User: I want to learn what makes a binder better against the DUF5666 domain-containing protein from Bacteria. These are the two chains I'm starting from.
Target sequence: MHCRSLQFVCFVVFSLLTSMAQESKAPAVLQPGAEYSGMYNFLRDGEFVQVTVEDHGNVTGFISRFGDSESDRGAFLDHFFKQGKLDGNKLSFTTQVVHGVSFEFRGTVDRGDGKKTGDEAYYVLKGTLTETATDEAKKTSSRTREVALKSFPQDMSPPRP
Starting binder: MVTVRINAEDLTAEVELDNGRVFNFDLSQLSLGRPRFLAEEIDPETGERLQVFAVKYRDEDGEPMILVKAIVYDADGEPLAKAQKTVEVED

A model of the two together, with the target as the first chain:
Amino acid sequence: MHCRSLQFVCFVVFSLLTSMAQESKAPAVLQPGAEYSGMYNFLRDGEFVQVTVEDHGNVTGFISRFGDSESDRGAFLDHFFKQGKLDGNKLSFTTQVVHGVSFEFRGTVDRGDGKKTGDEAYYVLKGTLTETATDEAKKTSSRTREVALKSFPQDMSPPRP
Amino acid sequence: MVTVRINAEDLTAEVELDNGRVFNFDLSQLSLGRPRFLAEEIDPETGERLQVFAVKYRDEDGEPMILVKAIVYDADGEPLAKAQKTVEVED
């Protein structure tokens, strides 16, 4: 989702008011923070977090990660968000439990080293990531680490039919 | 319901929805270790949202692999369906 070409299109449309039909593609009406939607690095190469900003500060998505056990060898695990919220640039989410593991992120969406929208690391999820694991004895352990999860480059191509 | 099919020789993927809609993707530009967001499609009648992802990676044996993942969400953002496929590819 991108509002970037809308502003350019709007200037063209304004100068040619009688041809508004050519500029009538659905407006890029983005909810606040929609520009933060995208894929972010997770902890290991090939892993990612999908963040999708919805209406009313709601955030959906999931973490795609490799499993840690021999029974998970060669498999990606999908930890869908149980809850996700965006308030300004403050982002938090928790995930469902998958194979005894869940995650919580609390932090902000910051600008990173990328120079323009769609570049690698234009945004960074900076904050704390807490991993909670429950073993077979039903003992719960948690590990918290500071993270800076960089955005992947965005494809600016139109959606395929 | 959603279905994912991959042609490893052509490096293409096909994602089919239960309403018969089919989407095709070129996988030839994937870079190792760098996931890509291939598509988002929203059904204007139901608000259901398809998202398609792809990852080129090396498995534990060092073999180059491609994963394609398709997720369908309902209009409220809850997952309705998921499919994925992994194939071995050439370096």
How does this design sit before anything changes?

Reply: Everything here, poses and outcomes alike, is what a structure prediction model expects, and real binding may differ. In the model, the binder lays its strands and nearby loops over a greasy patch on the target. Binder Phe53 sits centrally, against target Met39, Phe48, Gln50 and Phe62. Binder Pro35 covers Met39, Gly46, Phe48 and Phe152, while Ile71, Tyr73 and Pro79 line target Phe80. Charged pairs ring this patch: binder Arg34 with target Glu120, Arg36 with Asp155, Arg49 with Glu54, Glu60 with Arg73, and both Lys69 and Lys82 with Asp78.

User: The first step pairs Ser28Thr with Leu67Asn. Ser28 has no steady contact with the target, and Leu67 rests on target Phe76. Had the designers chosen this pair, would the binder have held on more firmly?

Reply: Yes, more firmly, according to the prediction, so both substitutions carry forward. Asn67 still rests on Phe76, and binder Val55 and Lys69 now reach that ring too, giving up Phe48 and Phe62 respectively. Thr28 still touches nothing steadily. The contacts don't clearly explain the gain, and the two changes can't be separated.

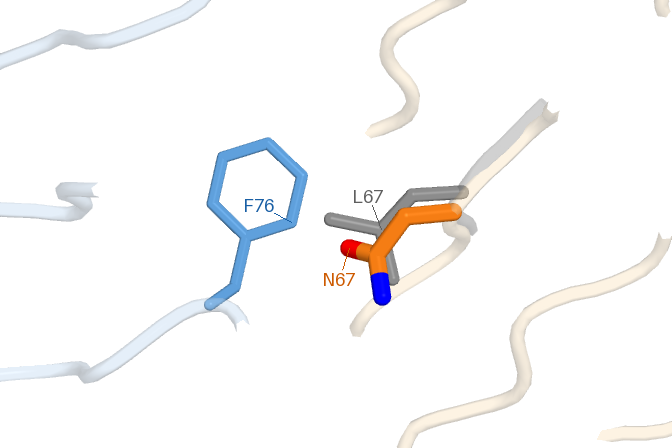
Leu67Asn beside target Phe76, with the old side chain in gray, the new one in orange and the target in blue. Dashes in these pictures mark polar contacts in a single prediction; only those that persist from model to model count as bonds in the text.

User: Next come Arg36Leu, Val55Ile and Lys69Glu. Arg36 pairs with target Asp155, Val55 lies on Gly46 and Phe76, and Lys69 touches Phe76 and forms a salt bridge with Asp78. Is this a worse binder than the incumbent?

Reply: Yes, it is predicted to bind far worse, and the incumbent stays. Ile55 keeps Val55's contacts and Leu36 still lies against Asp155, though without the salt bridge. Glu69 puts a negative charge close to the negative Asp78, so repulsion probably contributes. With three changes at once, that remains a suspicion.

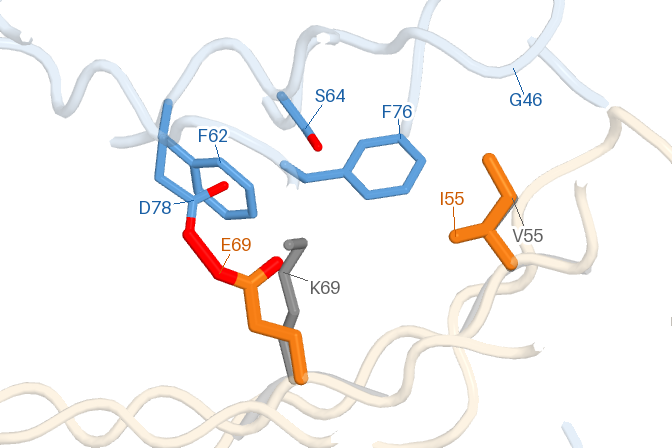
Lys69Glu and Val55Ile near target Gly46, Phe62, Ser64, Phe76 and Asp78.

User: The next step is Tyr57Phe alone. Tyr57 lies against target Phe66 and Phe76. Is the variant a stronger binder?

Reply: No, it is predicted to bind about as well, so the incumbent keeps Tyr57. Phe57 holds the same two rings, and binder Lys69 also meets Phe62. The aromatic ring seems to do most of the work here, with the hydroxyl adding little.

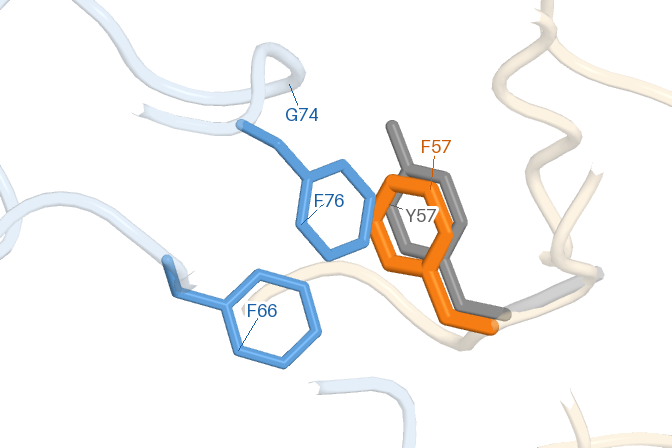
Tyr57Phe near target Phe66, Gly74 and Phe76.

User: Then Arg49Lys with Phe53Trp. Arg49 pairs with target Glu54, and Phe53 covers Met39, Phe48, Gln50 and Phe62. Would this pair have given a firmer hold?

Reply: No, a less firm one, by the model's estimate, and the incumbent is unchanged. Lys49 finds no steady partner. Trp53 touches the same four residues, but its neighbours lose ground: Phe37 leaves Met39, Lys69 leaves Phe76 and Lys82 leaves Phe80. The larger Trp may crowd a spot that Phe fills well, although this step can't separate it from the change at 49.

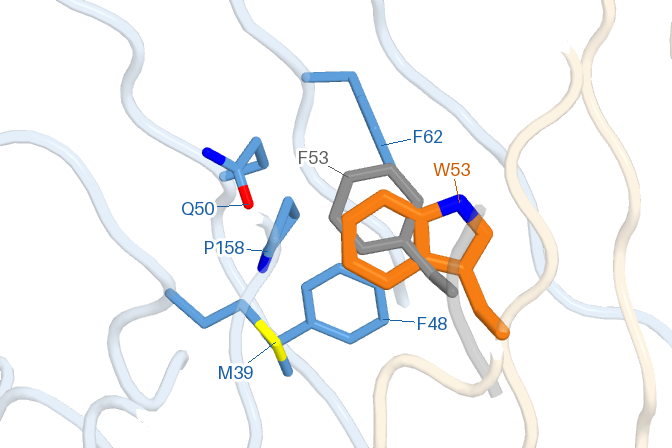
Phe53Trp near target Met39, Phe48, Gln50, Phe62 and Pro158.

User: Pro79Ile follows. Pro79 sits against target Phe80. Is the binder worse than the incumbent after it?

Reply: No, the two are predicted to bind about the same, and the incumbent stays. Ile79 still covers Phe80, one nonpolar side chain standing in for another. Elsewhere, Asp61 loses a salt bridge with target Arg73, and Lys82 loses its contact with Asp78. The contacts don't show what makes up for those losses.

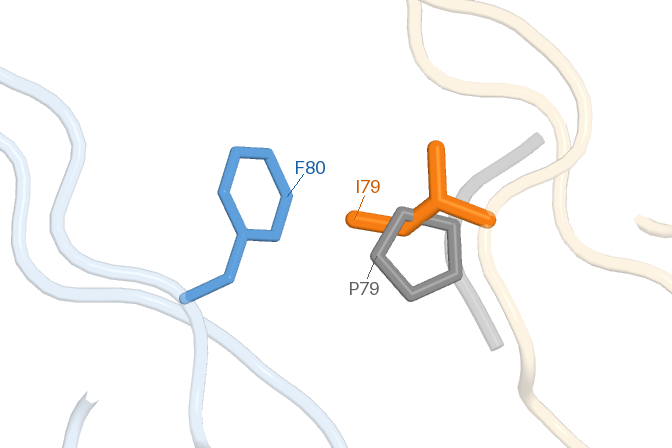
Pro79Ile beside target Phe80.

User: Now Arg36Leu with Glu60Leu. Arg36 pairs with target Asp155, and Glu60 both touches and pairs with Arg73. Is this variant a stronger binder?

Reply: No, it comes out about equal in the prediction, so neither Leu is kept. The pose shifts. Leu36 now meets Met156, and Leu60 still lies against Arg73 without a charge to offer it. Arg34 gains Phe152, and Phe37 gains Ser157 and Pro158. The new nonpolar contacts may offset the two lost salt bridges.

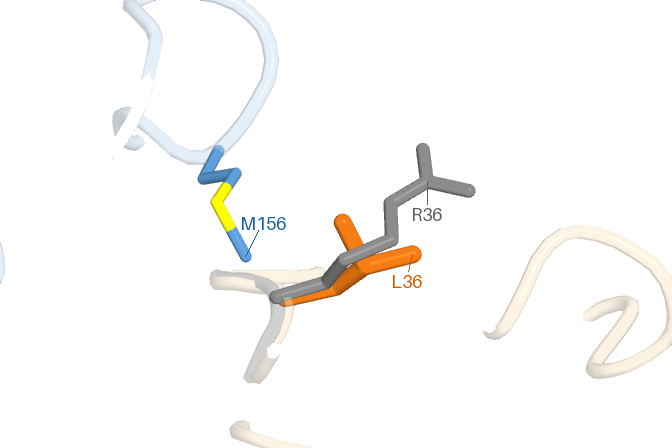
Arg36Leu beside target Met156, with the old binder laid onto the new pose.

User: Back to the centre with Phe53Leu. Phe53 covers target Met39, Phe48, Gln50 and Phe62. Had the designers chosen it, would the binder have held on more firmly?

Reply: No, less firmly, as modelled, and Phe53 remains. Leu53 keeps Met39 and Phe48 but loses Gln50 and Phe62, while Arg34 picks up Phe152. This is a single substitution, so the drop belongs to it. The likely reason is that Leu is smaller than Phe and has no aromatic ring, so it covers less of the patch.

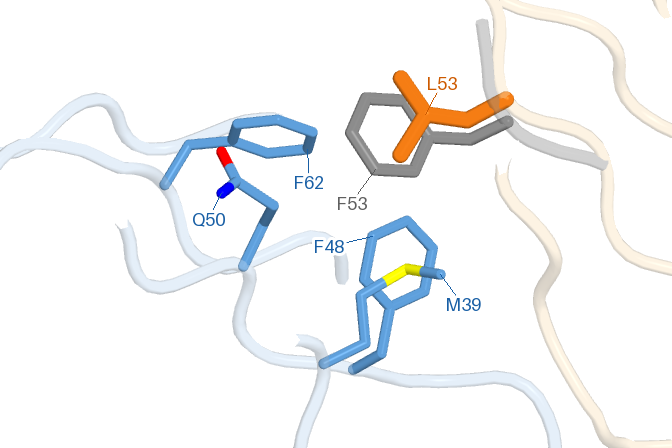
Phe53Leu near target Met39, Phe48, Gln50 and Phe62.

User: The next step combines Pro35Phe, Arg49Asp and Glu60Tyr. Pro35 covers target Met39, Gly46, Phe48 and Phe152, Arg49 pairs with Glu54, and Glu60 pairs with Arg73. Is the result a worse binder than the incumbent?

Reply: Yes, far worse, by prediction, and the incumbent stands. The model no longer places the binder with any confidence, so the new contacts can't be read. Bulky Phe35 could fit poorly, and Asp49 would bring negative charge towards Glu54, but nothing here tells the three apart.

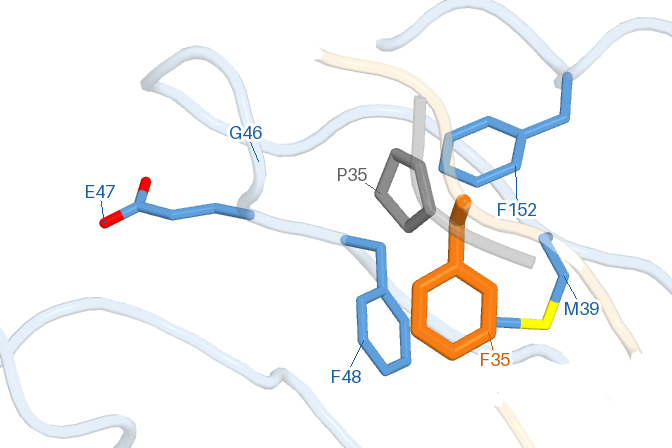
Pro35Phe near target Met39, Gly46, Glu47, Phe48 and Phe152.

User: Then Asp26Gly, Ile71Ala and Tyr73Lys. Asp26 pairs with target Arg160, Ile71 touches Phe62 and Phe80, and Tyr73 lies on Phe80. Is this variant a stronger binder?

Reply: No, it is predicted to be a much weaker one, and the incumbent stays. Gly26 makes no steady contact, Ala71 keeps only Phe80, and Lys73 leaves Phe80 for a hydrogen bond with Thr60. Phe37 also loses Met39, and Phe53 loses Phe48. Thinner nonpolar cover around Phe80 is a plausible cause, but the three changes share the blame.

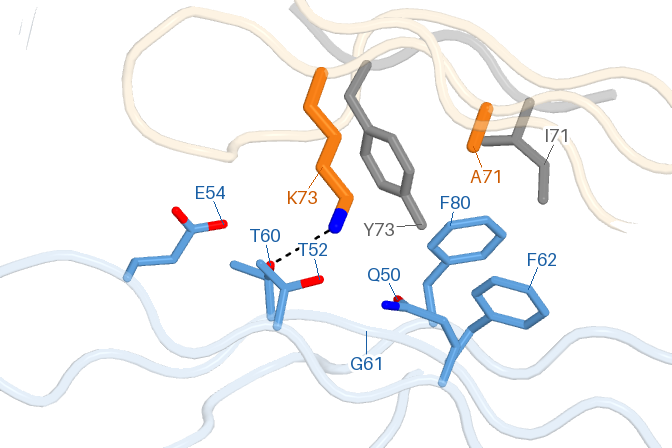
Tyr73Lys and Ile71Ala near target Gln50, Thr52, Glu54, Thr60, Gly61, Phe62 and Phe80.

User: Lys82Tyr comes next, on its own. Lys82 touches target Asp78 and Phe80 and forms a salt bridge with Asp78. Would the binder have held on more firmly with it?

Reply: Yes, more firmly, the model expects, and Tyr82 joins the incumbent. It still touches both residues, with a hydrogen bond to Asp78 in place of the salt bridge. Tyr probably suits this spot because its aromatic ring can face Phe80 while its hydroxyl keeps a polar link to Asp78.

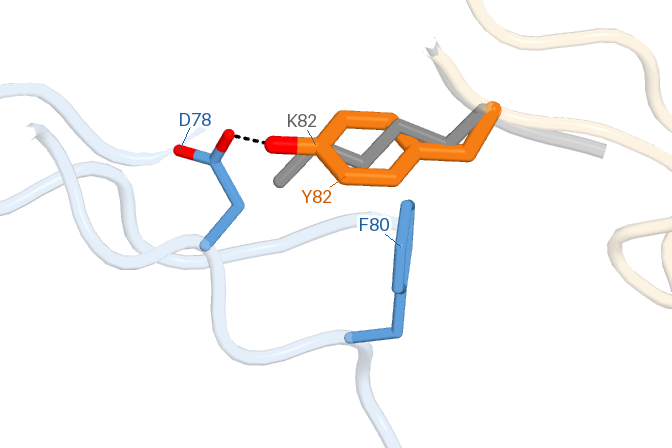
Lys82Tyr near target Asp78 and Phe80, with the old binder laid onto the new pose.

User: Now Lys69Ile. In the incumbent, Lys69 touches target Phe48, Phe62 and Asp78, hydrogen-bonds to Ser64 and forms a salt bridge with Asp78. Does this make a worse binder?

Reply: Yes, the prediction has it binding worse, so Lys69 stays. Ile69 keeps only Phe48, and the pose shifts. Binder Gln84 gains a hydrogen bond to Asp78, but Gly33 loses its backbone hydrogen bond with Gly46, and Pro35 loses Gly46 as well. Ile can lie on greasy neighbours but can't answer Asp78's charge, which probably matters here.

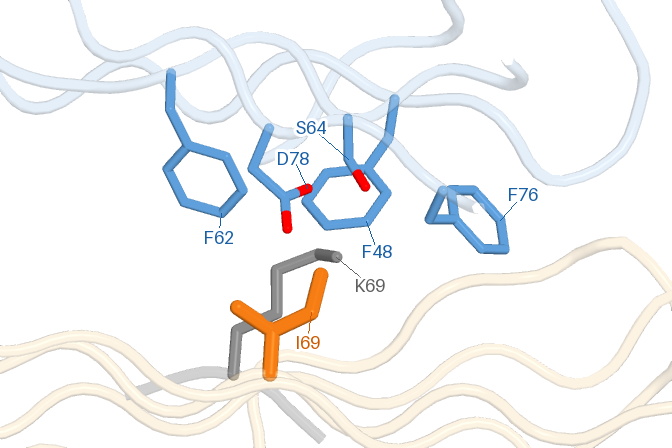
Lys69Ile near target Phe48, Phe62, Ser64, Phe76 and Asp78.

User: The next step joins Gly33Asn, Phe37Met and Ile71Val. Gly33 shares a backbone hydrogen bond with target Gly46, Phe37 touches Met39, Met156 and Pro158, and Ile71 touches Phe62 and Phe80. Is this variant a stronger binder?

Reply: Yes, stronger, in the model's ranking, and all three enter the incumbent. Asn33 now lies against Asp45 and Gly46. Met37 makes only light contact with Met39, Gln50, Asp155 and Ser157, and Val71 keeps Phe80 alone. Since two of the three positions touch less than before, the contacts don't explain the gain, and no single change can claim it.

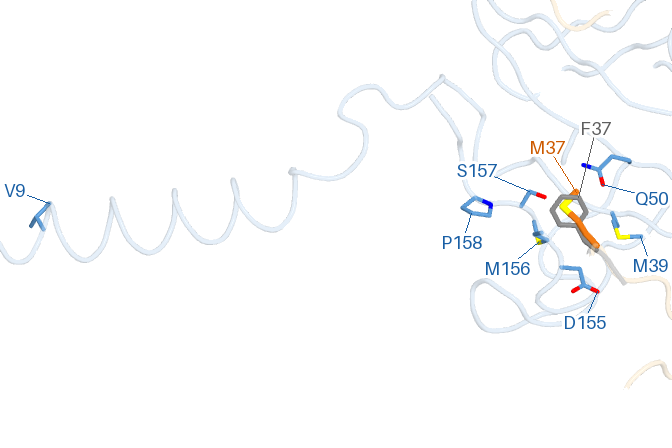
Phe37Met near target Val9, Met39, Gln50, Asp155, Met156, Ser157 and Pro158.

User: Then Pro35Asn alone. Pro35 covers target Met39, Phe48 and Phe152. Had it been chosen, would the hold have been firmer?

Reply: No, much less firm, by prediction, and Pro35 stays. Asn35 only grazes Asp45 and Phe152, and the pose shifts. Arg36 picks up Met39, Phe152 and the backbone of Glu47, but Asn33 loses Asp45 and Gly46, and Arg34 loses its salt bridge with Glu120. A polar side chain is probably a poor match for this nonpolar pocket.

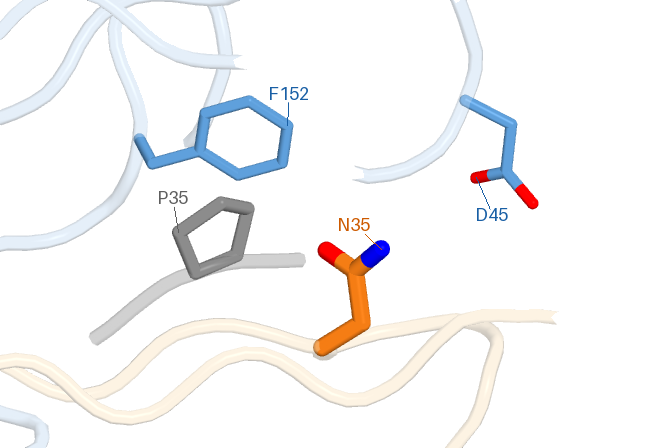
Pro35Asn near target Asp45 and Phe152, with the old binder laid onto the new pose.

User: Next are Asn33Ala, Arg34Asn and Lys69Met. Asn33 lies on target Asp45 and Gly46, Arg34 pairs with Glu120, and Lys69 has its contacts with Phe48, Phe62, Ser64 and Asp78. Is the binder worse than the incumbent after these?

Reply: Yes, it is predicted to bind worse, and the incumbent is unchanged. Ala33 keeps only Asp45, and Asn34 brushes Phe152 and Pro153 without the salt bridge. Met69 touches Phe62, Asp78 and Phe80 but loses both polar links. Losing two positive charges that face acidic residues may well hurt, though the shares can't be divided.

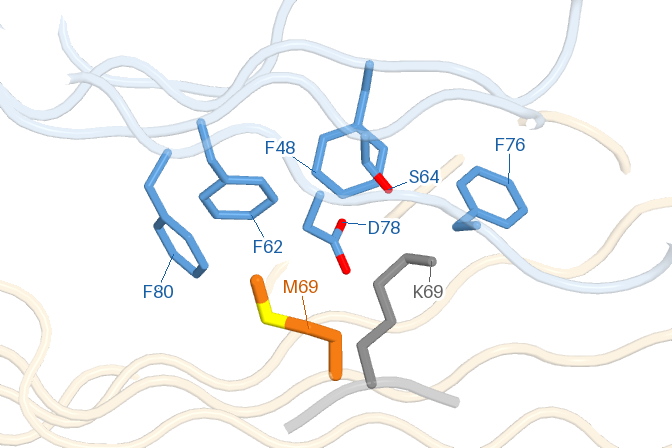
Lys69Met near target Phe48, Phe62, Ser64, Asp78 and Phe80.

User: Arg49Ile follows. Arg49 pairs with target Glu54. Is the variant a stronger binder?

Reply: No, it is expected to bind about as well, so Arg49 stays. Ile49 has no steady contact at all. The salt bridge with Glu54 therefore seems to add little in the model, which makes Trp53 the likelier culprit in the earlier step that paired it with Lys49.

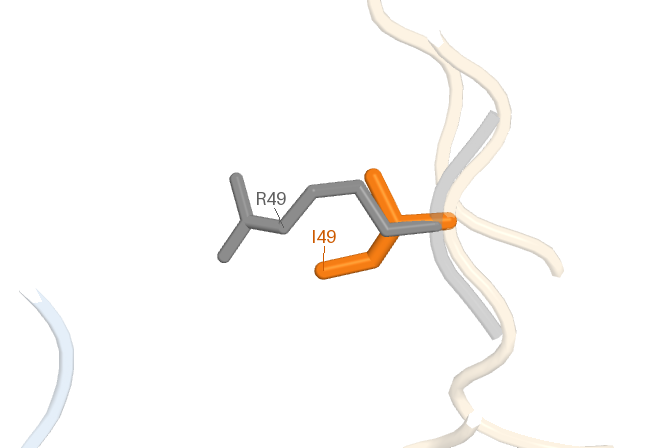
Arg49Ile, with the old binder laid onto the new pose and no target residue close enough to draw.

User: And Arg36Asn, Glu40Leu and Asn67Phe together? Arg36 lightly touches target Met39 and Asp155, Glu40 grazes Thr52, and Asn67 rests on Phe76. Would this have made a firmer binder?

Reply: No, a far less firm one, in the prediction, and the incumbent stands. Asn36 keeps the same light touch, and Leu40 has no steady contact. Phe67 reaches Phe48 and Phe76, but the pose shifts: Val55 trades Phe76 for Phe48, Tyr57 loses a hydrogen bond to the backbone of Gly74, and Lys69 loses Phe48. Bulky Phe67 may displace its neighbours, though the step doesn't isolate it.

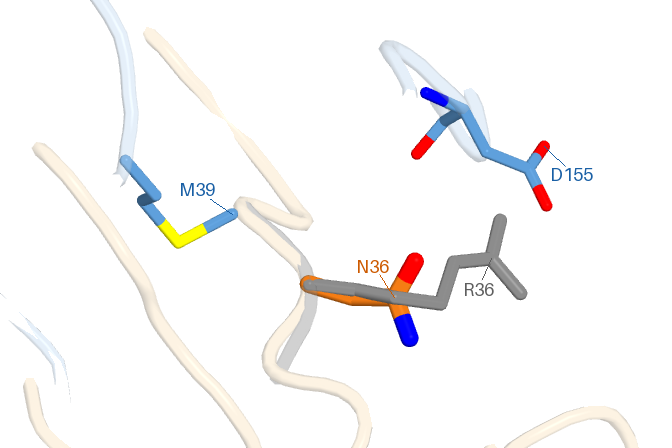
Arg36Asn near target Met39 and Asp155, with the old binder laid onto the new pose.

User: So which design finishes as the best?

Reply: The one that took on Gly33Asn, Phe37Met and Ile71Val, on top of Ser28Thr, Leu67Asn and Lys82Tyr. It is predicted to bind far better than the starting design, in a confidently modelled pose.
Final binder: MVTVRINAEDLTAEVELDNGRVFNFDLTQLSLNRPRMLAEEIDPETGERLQVFAVKYRDEDGEPMINVKAVVYDADGEPLAYAQKTVEVED

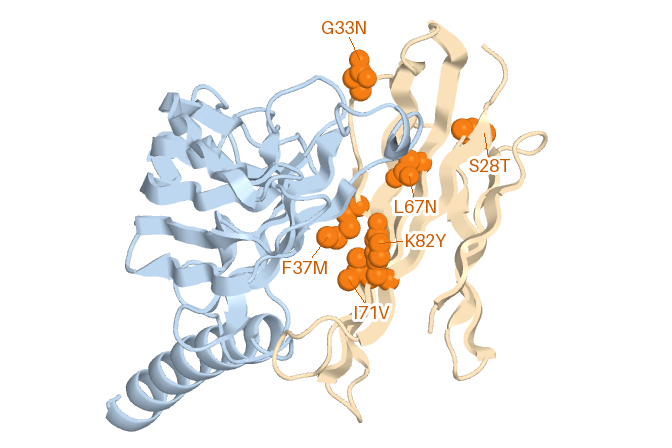
The whole final complex, target in pale blue and binder in pale orange, with the side chains that differ from the start shown as orange spheres.

User: What does this target want from a binder, then?

Reply: The predictions favor a nonpolar core with a few well-placed polar links. Position 53 wants Phe: Leu alone is worse, and so is Trp alongside another change. Position 35 wants Pro against Met39, Phe48 and Phe152, since Asn alone costs a great deal. Position 69 wants Lys, which can lie along Phe62 and still answer Asp78. Ile alone is worse there, and Glu and Met both appear in losing combinations. Position 82 favors Tyr, which serves Phe80 and Asp78 together.

Around Phe80, keep nonpolar cover from 71 and 73. Val71 sits in a winning set, while Ala71 and Lys73 share a losing one. At 67, Asn belongs to a winning pair and Phe to a losing trio, so bulk there is a risk but not a proven fault.

Other positions are more forgiving. Tyr or Phe serves at 57, and Pro or Ile at 79. Arg49 can become Ile at little predicted cost, and Leu at 36 and 60 together changes little. Avoid negative charge near Asp78, polar side chains in the pocket around 35, and the assumption that every salt bridge earns its place.